The binder covered a surface of the MxaD protein formed by an alanine-rich helix and the neighbouring loops, where nonpolar side chains lay among acidic ones.

Target sequence: MKKRSFMSMALAVTLVPGVALAHGPTRQKITLTTEVAAEPAEVWARIGDFQDMSWHPAVHSSTGENGNEIDATRVLSLGAADGPTISEILYKYSDEKMSYSYRITDVLVEVLPVTNYSSHLTVKARDGGGSVIEWRGAFYRGYPNNDPPEDLNDEAAIAAVSAVYQAGLDALTTAFGAPDS

The starting design was a 64-residue minibinder that met this surface with two helices.

Starting sequence: EEEEGRRRRRRRRRRRRLRKILDFYEYMLDILRRPPKGASKKERKLYKEMLRKYLKILKKLQKQ

A model of the two together, with the target as the first chain:
Amino acid sequence: MKKRSFMSMALAVTLVPGVALAHGPTRQKITLTTEVAAEPAEVWARIGDFQDMSWHPAVHSSTGENGNEIDATRVLSLGAADGPTISEILYKYSDEKMSYSYRITDVLVEVLPVTNYSSHLTVKARDGGGSVIEWRGAFYRGYPNNDPPEDLNDEAAIAAVSAVYQAGLDALTTAFGAPDS
Amino acid sequence: EEEEGRRRRRRRRRRRRLRKILDFYEYMLDILRRPPKGASKKERKLYKEMLRKYLKILKKLQKQ
């Protein structure tokens, strides 16, 4: 009598828990623009003073030190005189290029859900007259470690910075007028 | 008693900070509810997405 030895193939479906291989945050970059009827010199005269961000509707007041010098500082009070603040430092400035660059040195992530934020604000001549105002940001999410909460993830950072940029650029279009096509 | 005084001062400062943050969020929501006249379909969609995400953050802060 033949003994048939079947190796019992127990199909064990082993569910290995997925370990999310988390890496450091991805640097997010956004650029928003608006077109205005005013010529570049007029626009730059309004927005090219690092110490004066009163053109932005969310900024109740801005104060700081050292004007437009490298390492000049500003503190923005948001919404009200005693509102939450953003502290910033200027690291690049050119009247000739009508551009400056700055970093955030202090902000609560509940206020702006970013870390390691830098930005550039530039005025350019528009083809056919008027100006293009360009606002660029580069940042990480507010919770840079793995598994960020939804309010501190990449999407929250992009949405919050985009909201700030869009609000400011729209206010400048209102103030300077949209260009004729 | 001294420790209780420090706890009361910390709670007061935290409540003031949170109130200011909530007021800022309400201010930004007011802006985001009013896209500029003549805004494109793409711009109106961006405003709606920003509004939704701002409301979510505000709701979370109100629970703290």

All structures were computed, and every statement about binding is a prediction from a modelled interface, not a measurement.

The binder's first helix ran from the target loops around Leu78 and Val111 to target Ala163. Its second followed the target helix toward Glu150 and Asp151. Each candidate was made from the working design, the best found up to that point, and compared with it.

## Candidate 1: Met28Leu

Met28Leu was predicted to be a large regression from the working design. Met28, on the binder's first helix, had rested against target Ala163, and with leucine no reliable binding arrangement emerged. Both residues are nonpolar, so the longer, unbranched shape of methionine may have mattered.

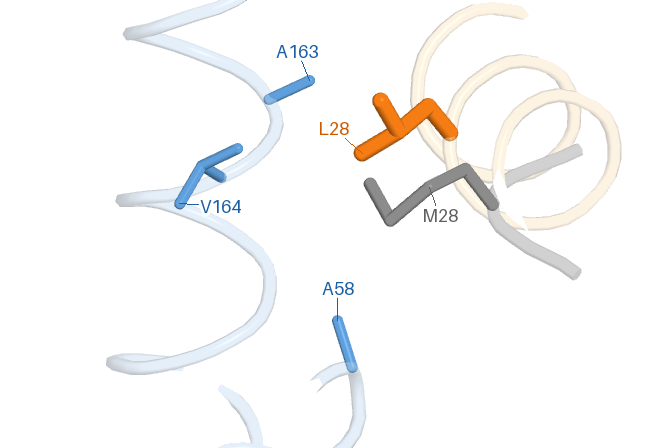
Met28Leu, with the old side chain in gray, the new in orange, and target Ala58, Ala163 and Val164 in blue. These views use one predicted model apiece and draw its polar contacts as dashes; only those that persist from model to model count as bonds in the text.

## Candidate 2: Met50Ile

With Met50Ile, the modelled complex seemed more tightly bound. This second-helix position touched target Ser162 and Ala163 both before and after, while binder Tyr27 lost its packing against target Pro57. The contacts did not explain the gain, although a less flexible side chain may cost less to hold in place. Ile50 was carried forward.

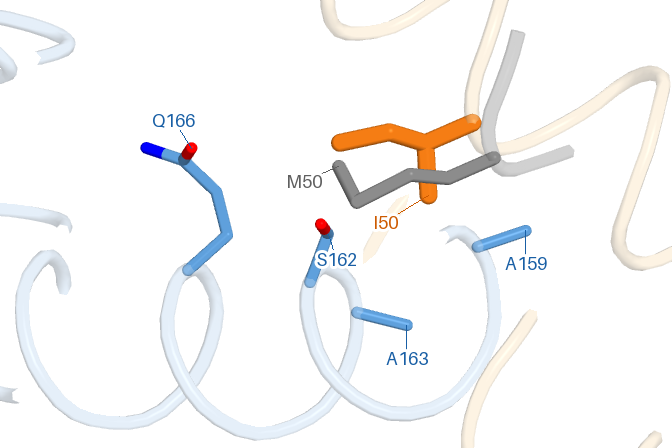
Met50Ile beside target Ala159, Ser162, Ala163 and Gln166.

## Candidate 3: Ile57Met

The Ile57Met variant was expected to bind much less tightly than the working design. Ile57, on the binder's second helix, had sat against target Ala156, whereas methionine only grazed Ala156 and Asp151. Binder Tyr25 also lost its hydrogen bond to the backbone of target Val111. The flexible chain probably fitted this spot less snugly, and Ile57 stayed.

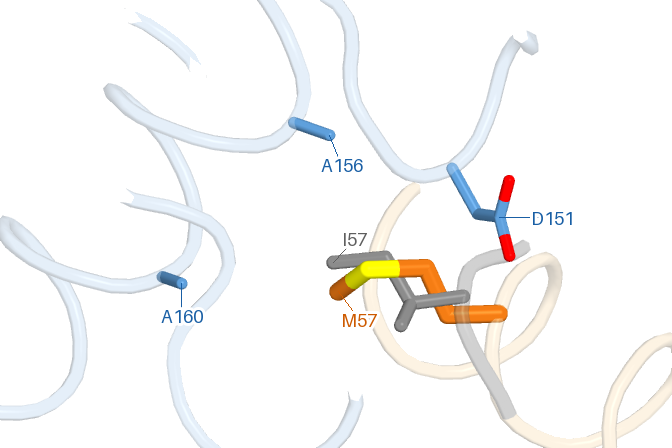
Ile57Met near target Asp151, Ala156 and Ala160.

## Candidate 4: Tyr25Glu/Tyr47Leu

Against the target, the Tyr25Glu/Tyr47Leu form was predicted to perform far worse. Binder Tyr25 had hydrogen-bonded to the backbone of target Glu110 and Val111, and binder Tyr47 to target Asp170. The variant could not be placed with confidence and was dropped. Glutamate may have been repelled by target Glu110, but this candidate could not separate the two replacements.

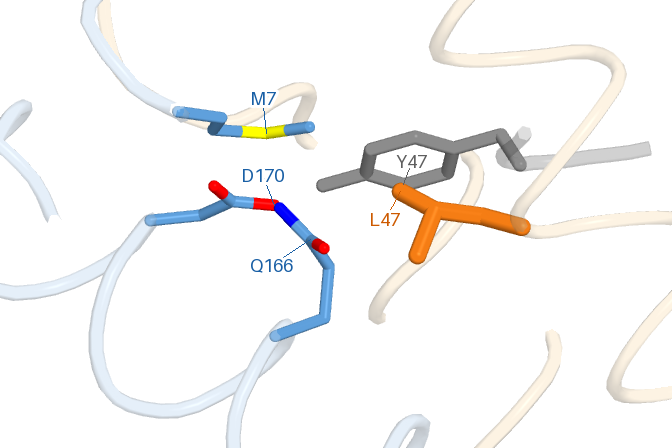
Tyr47Leu, with the variant laid onto the earlier design's pose, near target Met7, Gln166 and Asp170.

## Candidate 5: Tyr54Phe

In predicted binding, Tyr54Phe underperformed the working design. Either ring reached from the second helix to target Ala160 and Ala163, so the contacts offered no explanation. The result suggested some role for the polar hydroxyl, and Tyr54 was retained.

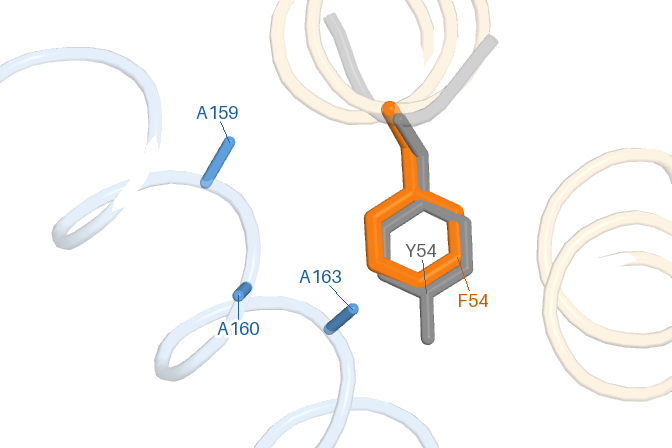
Tyr54Phe beside target Ala159, Ala160 and Ala163.

## Candidate 6: Lys53Val/Lys59Arg

Taken as a pair, Lys53Val/Lys59Arg appeared to favor binding in the model. On the binder's second helix, Lys53 had touched target Ala159, and valine touched Glu155 as well. Position 59 made no lasting target contact as either residue.

Binder Arg52 gained a salt bridge to target Glu155, although binder Glu43 and Glu49 came close to the like charges of target Asp170 and Glu155, respectively. The new packing and bridge plausibly outweighed that repulsion. Neither replacement could be credited alone, and both were carried forward.

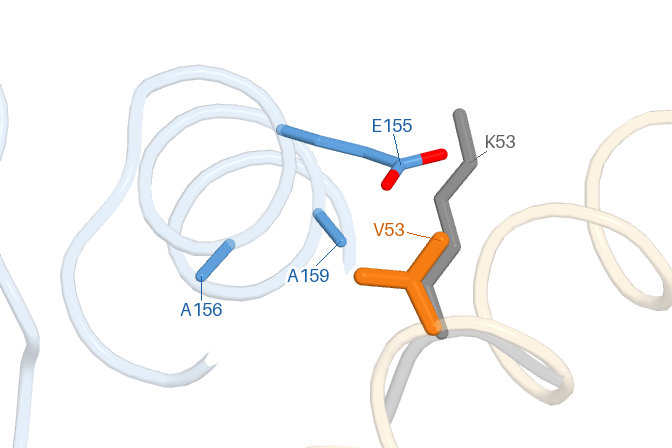
Lys53Val beside target Glu155, Ala156 and Ala159.

## Candidate 7: Ile57Pro

Ile57Pro marked a steep regression in computed binding. Isoleucine had contacted target Asp151 and Ala156, and proline kept only Asp151. Binder Tyr25 also lost its hold on target Val111. Proline lacks the backbone hydrogen used in helical hydrogen bonds, so it may have disturbed the second helix. It was discarded.

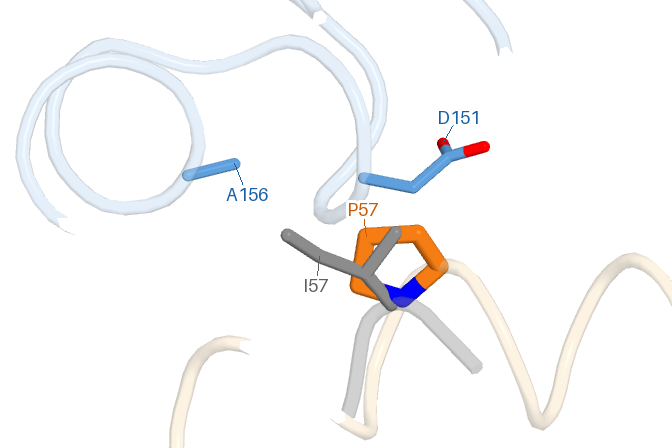
Ile57Pro near target Asp151 and Ala156.

## Candidate 8: Glu43Asp

With Glu43Asp, the modelled complex seemed about as tightly bound as before. Glu43, on the binder's second helix, had been near the negative charge of target Asp170, while the shorter aspartate made no persistent contact. That repulsion was probably minor, and the working design kept Glu43.

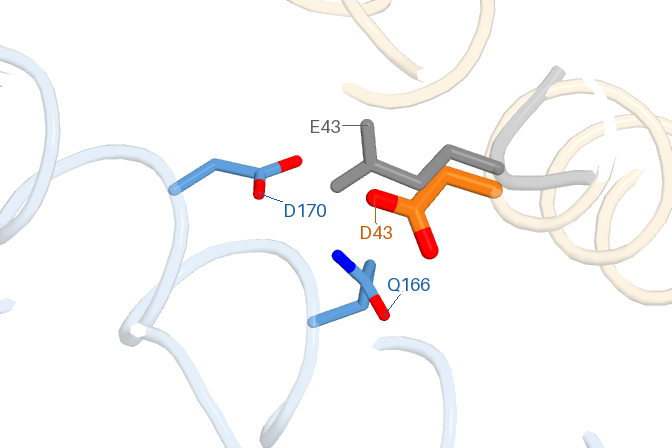
Glu43Asp with target Gln166 and Asp170.

## Candidate 9: Arg52Phe/Tyr54Arg

The Arg52Phe/Tyr54Arg variant was expected to bind about as well as the working design. Binder position 52 gave up its salt bridge to target Glu155 and found no stable partner. At binder position 54, arginine left target Ala160 and Ala163, hydrogen-bonded to the backbone of target Val109, Glu110 and Asp151, and lay against Glu110 and Pro113.

The binder shifted on the target. Arginine's long reach and hydrogen-bond donors suit exposed loop backbone, so gains may have balanced losses. Neither replacement was kept.

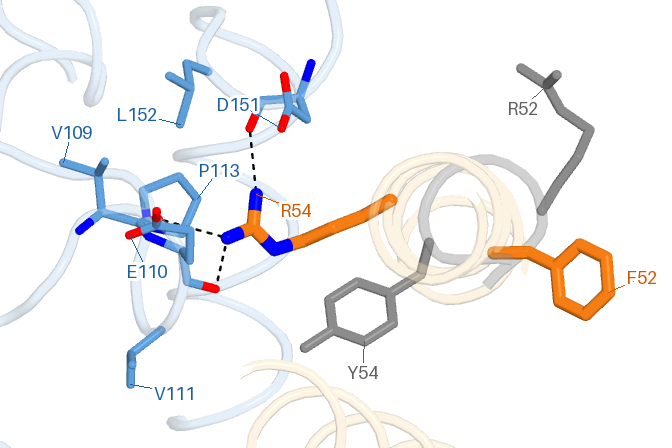
Tyr54Arg and Arg52Phe, with the old binder laid onto the new pose, near target Val109, Glu110, Val111, Pro113, Asp151 and Leu152.

## Candidate 10: Ile57Val

The Ile57Val form was predicted to perform on a par with the working design. Valine kept the contact with target Asp151 but lost Ala156, and binder Tyr25 let go of target Val111. Proline had lost the same contacts, so those losses alone could not explain its result. Valine shares isoleucine's branch next to the backbone, which may be what this site preferred. Ile57 remained.

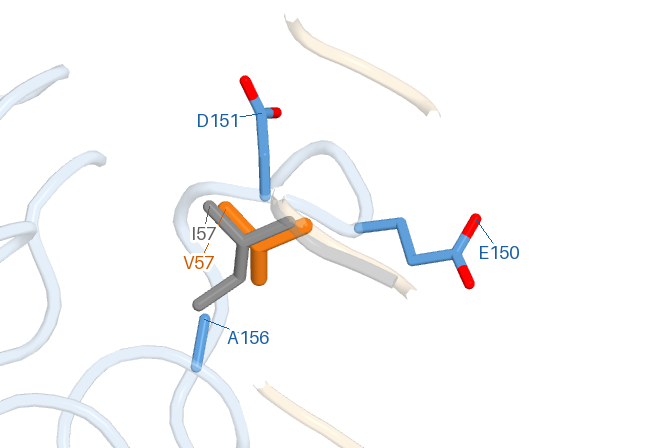
Ile57Val near target Glu150, Asp151 and Ala156.

## Candidate 11: Ile21Tyr/Met28Phe

The computed binding of Ile21Tyr/Met28Phe fell far short of the working design's. On the binder's first helix, Tyr21 added target Pro84 and Leu108 to the existing contacts with Glu110 and Val111. Binder Phe28 reached beyond target Ala163 to Ala58, Val164 and Ala167.

However, binder Arg17, Tyr25 and Ile57 lost packing against target Leu108, Val111 and Ala156, respectively. One or both rings may have crowded the interface, so wider contact need not mean better fit. The pair was rejected.

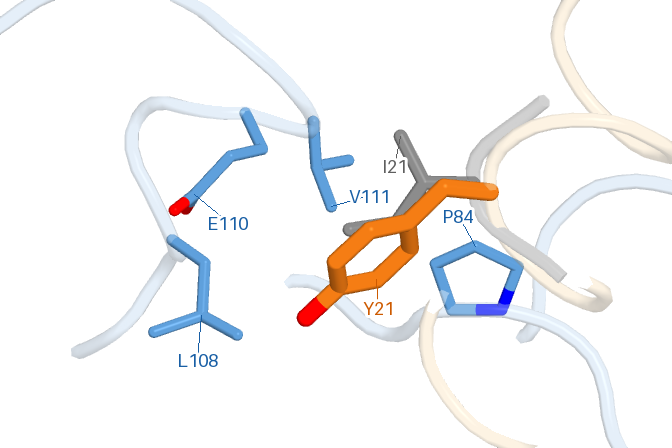
Ile21Tyr among target Pro84, Leu108, Glu110 and Val111.

## Candidate 12: Phe24Ser

Taken on its own, Phe24Ser appeared to disfavor predicted binding strongly. From the first helix, the phenyl ring had covered target Leu78, Pro84 and Val111, while serine reached only Pro84. A small polar residue probably left this hydrophobic patch poorly covered. Phe24 stayed.

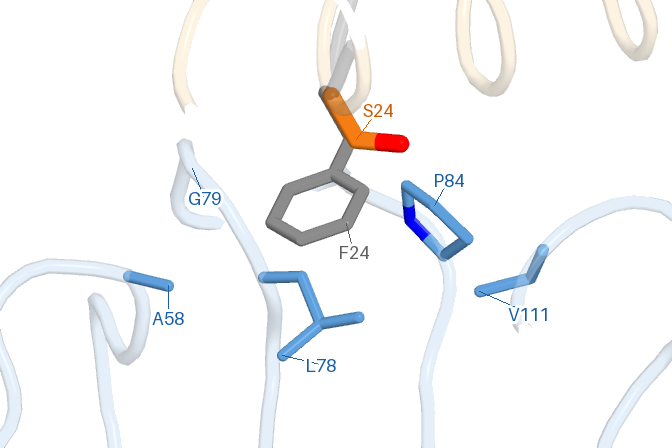
Phe24Ser among target Ala58, Leu78, Gly79, Pro84 and Val111.

## Candidate 13: Phe24His/Tyr47Phe

Phe24His/Tyr47Phe was a large predicted step backward. Histidine put a more polar ring where binder Phe24 had met the hydrophobic patch, and phenylalanine removed the hydroxyl with which binder Tyr47 could bond to target Asp170. No dependable complex emerged, and both were dropped. The serine result made position 24 a suspect, though neither replacement was isolated.

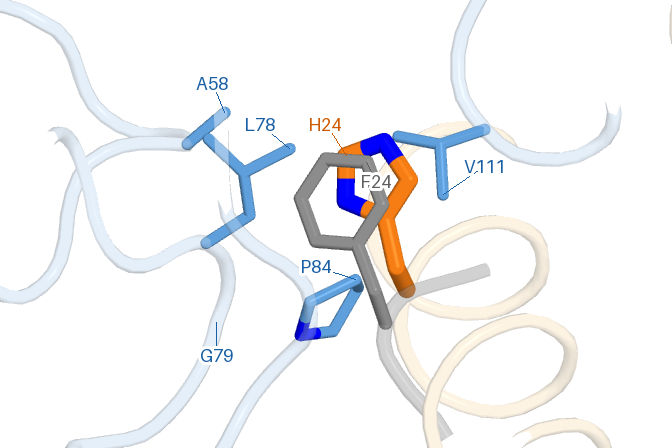
Phe24His with target Ala58, Leu78, Gly79, Pro84 and Val111.

## Candidate 14: Ile57Phe

With Ile57Phe, the modelled complex seemed much more loosely bound. The ring kept target Asp151 and Ala156 and added Pro113, while binder Tyr25 lost contact with target Val111. The valine variant had tolerated that loss, so the ring's bulk or shape was the likelier problem. The working design was unchanged.

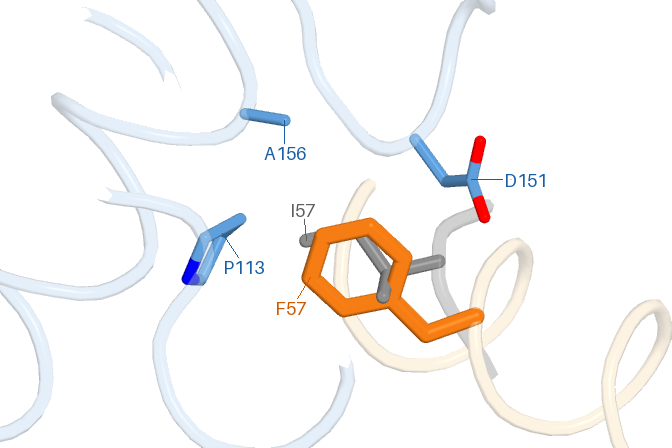
Ile57Phe near target Pro113, Asp151 and Ala156.

## Candidate 15: Tyr27Arg/Ile57Phe

The Tyr27Arg/Ile57Phe variant was expected to bind far less tightly. On the binder's first helix, Arg27 preserved tyrosine's hydrogen bond to the backbone of target Pro57 but lost its contact with Gly79. Binder Phe57 again met target Pro113, Asp151 and Ala156. Ile57Phe alone had sufficed for a large predicted loss, so arginine's own effect was unclear. Neither was adopted.

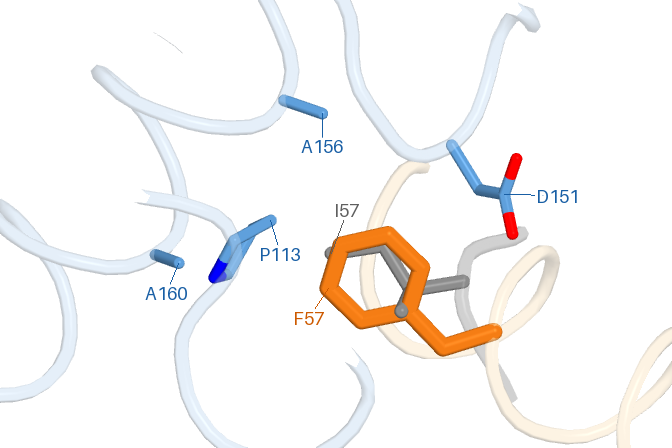
Ile57Phe near target Pro113, Asp151, Ala156 and Ala160.

## Candidate 16: Tyr47Leu

Against the target, the Tyr47Leu form was predicted to perform better than the working design. Tyr47, on the binder's second helix, had touched target Gln166 and hydrogen-bonded to Asp170, whereas leucine made no sustained target contact. Meanwhile, binder Tyr27 and Ile31 gained contact with target Ala58, binder Met28 reached target Val164, and binder Glu43 was no longer close to target Asp170.

Removing the ring may have let the first helix settle more closely, and Leu47 was kept. The result also pointed to Tyr25Glu as the trouble in candidate 4, although the surrounding sequence had since changed.

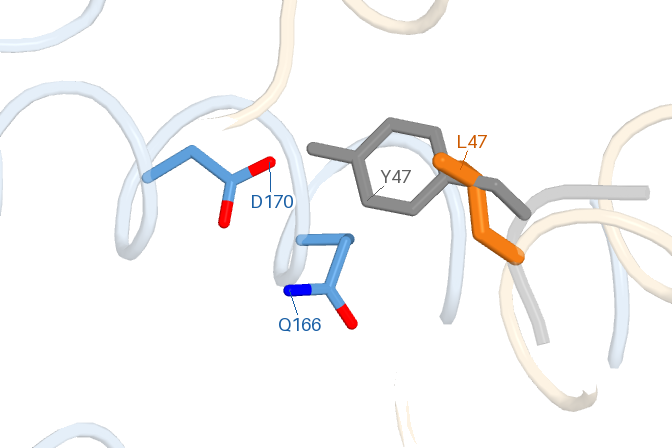
Tyr47Leu with target Gln166 and Asp170.

## What the predictions favored

The best design overall carried Tyr47Leu/Met50Ile/Lys53Val/Lys59Arg. Its interface was modelled with confidence, and its predicted binding was far better than that of the starting design.

Final sequence: EEEEGRRRRRRRRRRRRLRKILDFYEYMLDILRRPPKGASKKERKLLKEILRVYLKILRKLQKQ

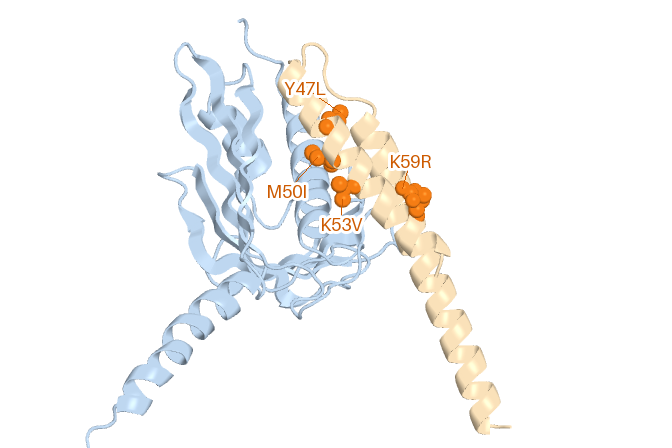
The whole final complex, with the target in pale blue, the binder in pale orange, and side chains that differ from the start as orange spheres.

On the binder's first helix, the predictions favored a hydrophobic ring at position 24 over target Leu78, Pro84 and Val111, and a slender methionine at 28 against the target helix. Binder Tyr25 and Tyr27 supplied hydrogen bonds to target loop backbone and binder Ile21 added packing, though none of these was varied alone.

On the second helix, the predictions favored compact, branched nonpolar residues facing the target's alanines: isoleucine at 50, isoleucine or valine at 57, and valine at 53, tested only alongside Arg59. Leucine was preferred to tyrosine at 47, and tyrosine to phenylalanine at 54. Binder Arg52, Lys56 and Lys60 formed salt bridges with the target's acidic edge at Glu150, Asp151 and Glu155.

The predictions argued against a small polar residue at binder position 24, leucine at 28, enlarging 21 and 28 together with rings, and methionine, proline or phenylalanine at 57. Less directly, they also argued against histidine at 24 and a negative charge at 25.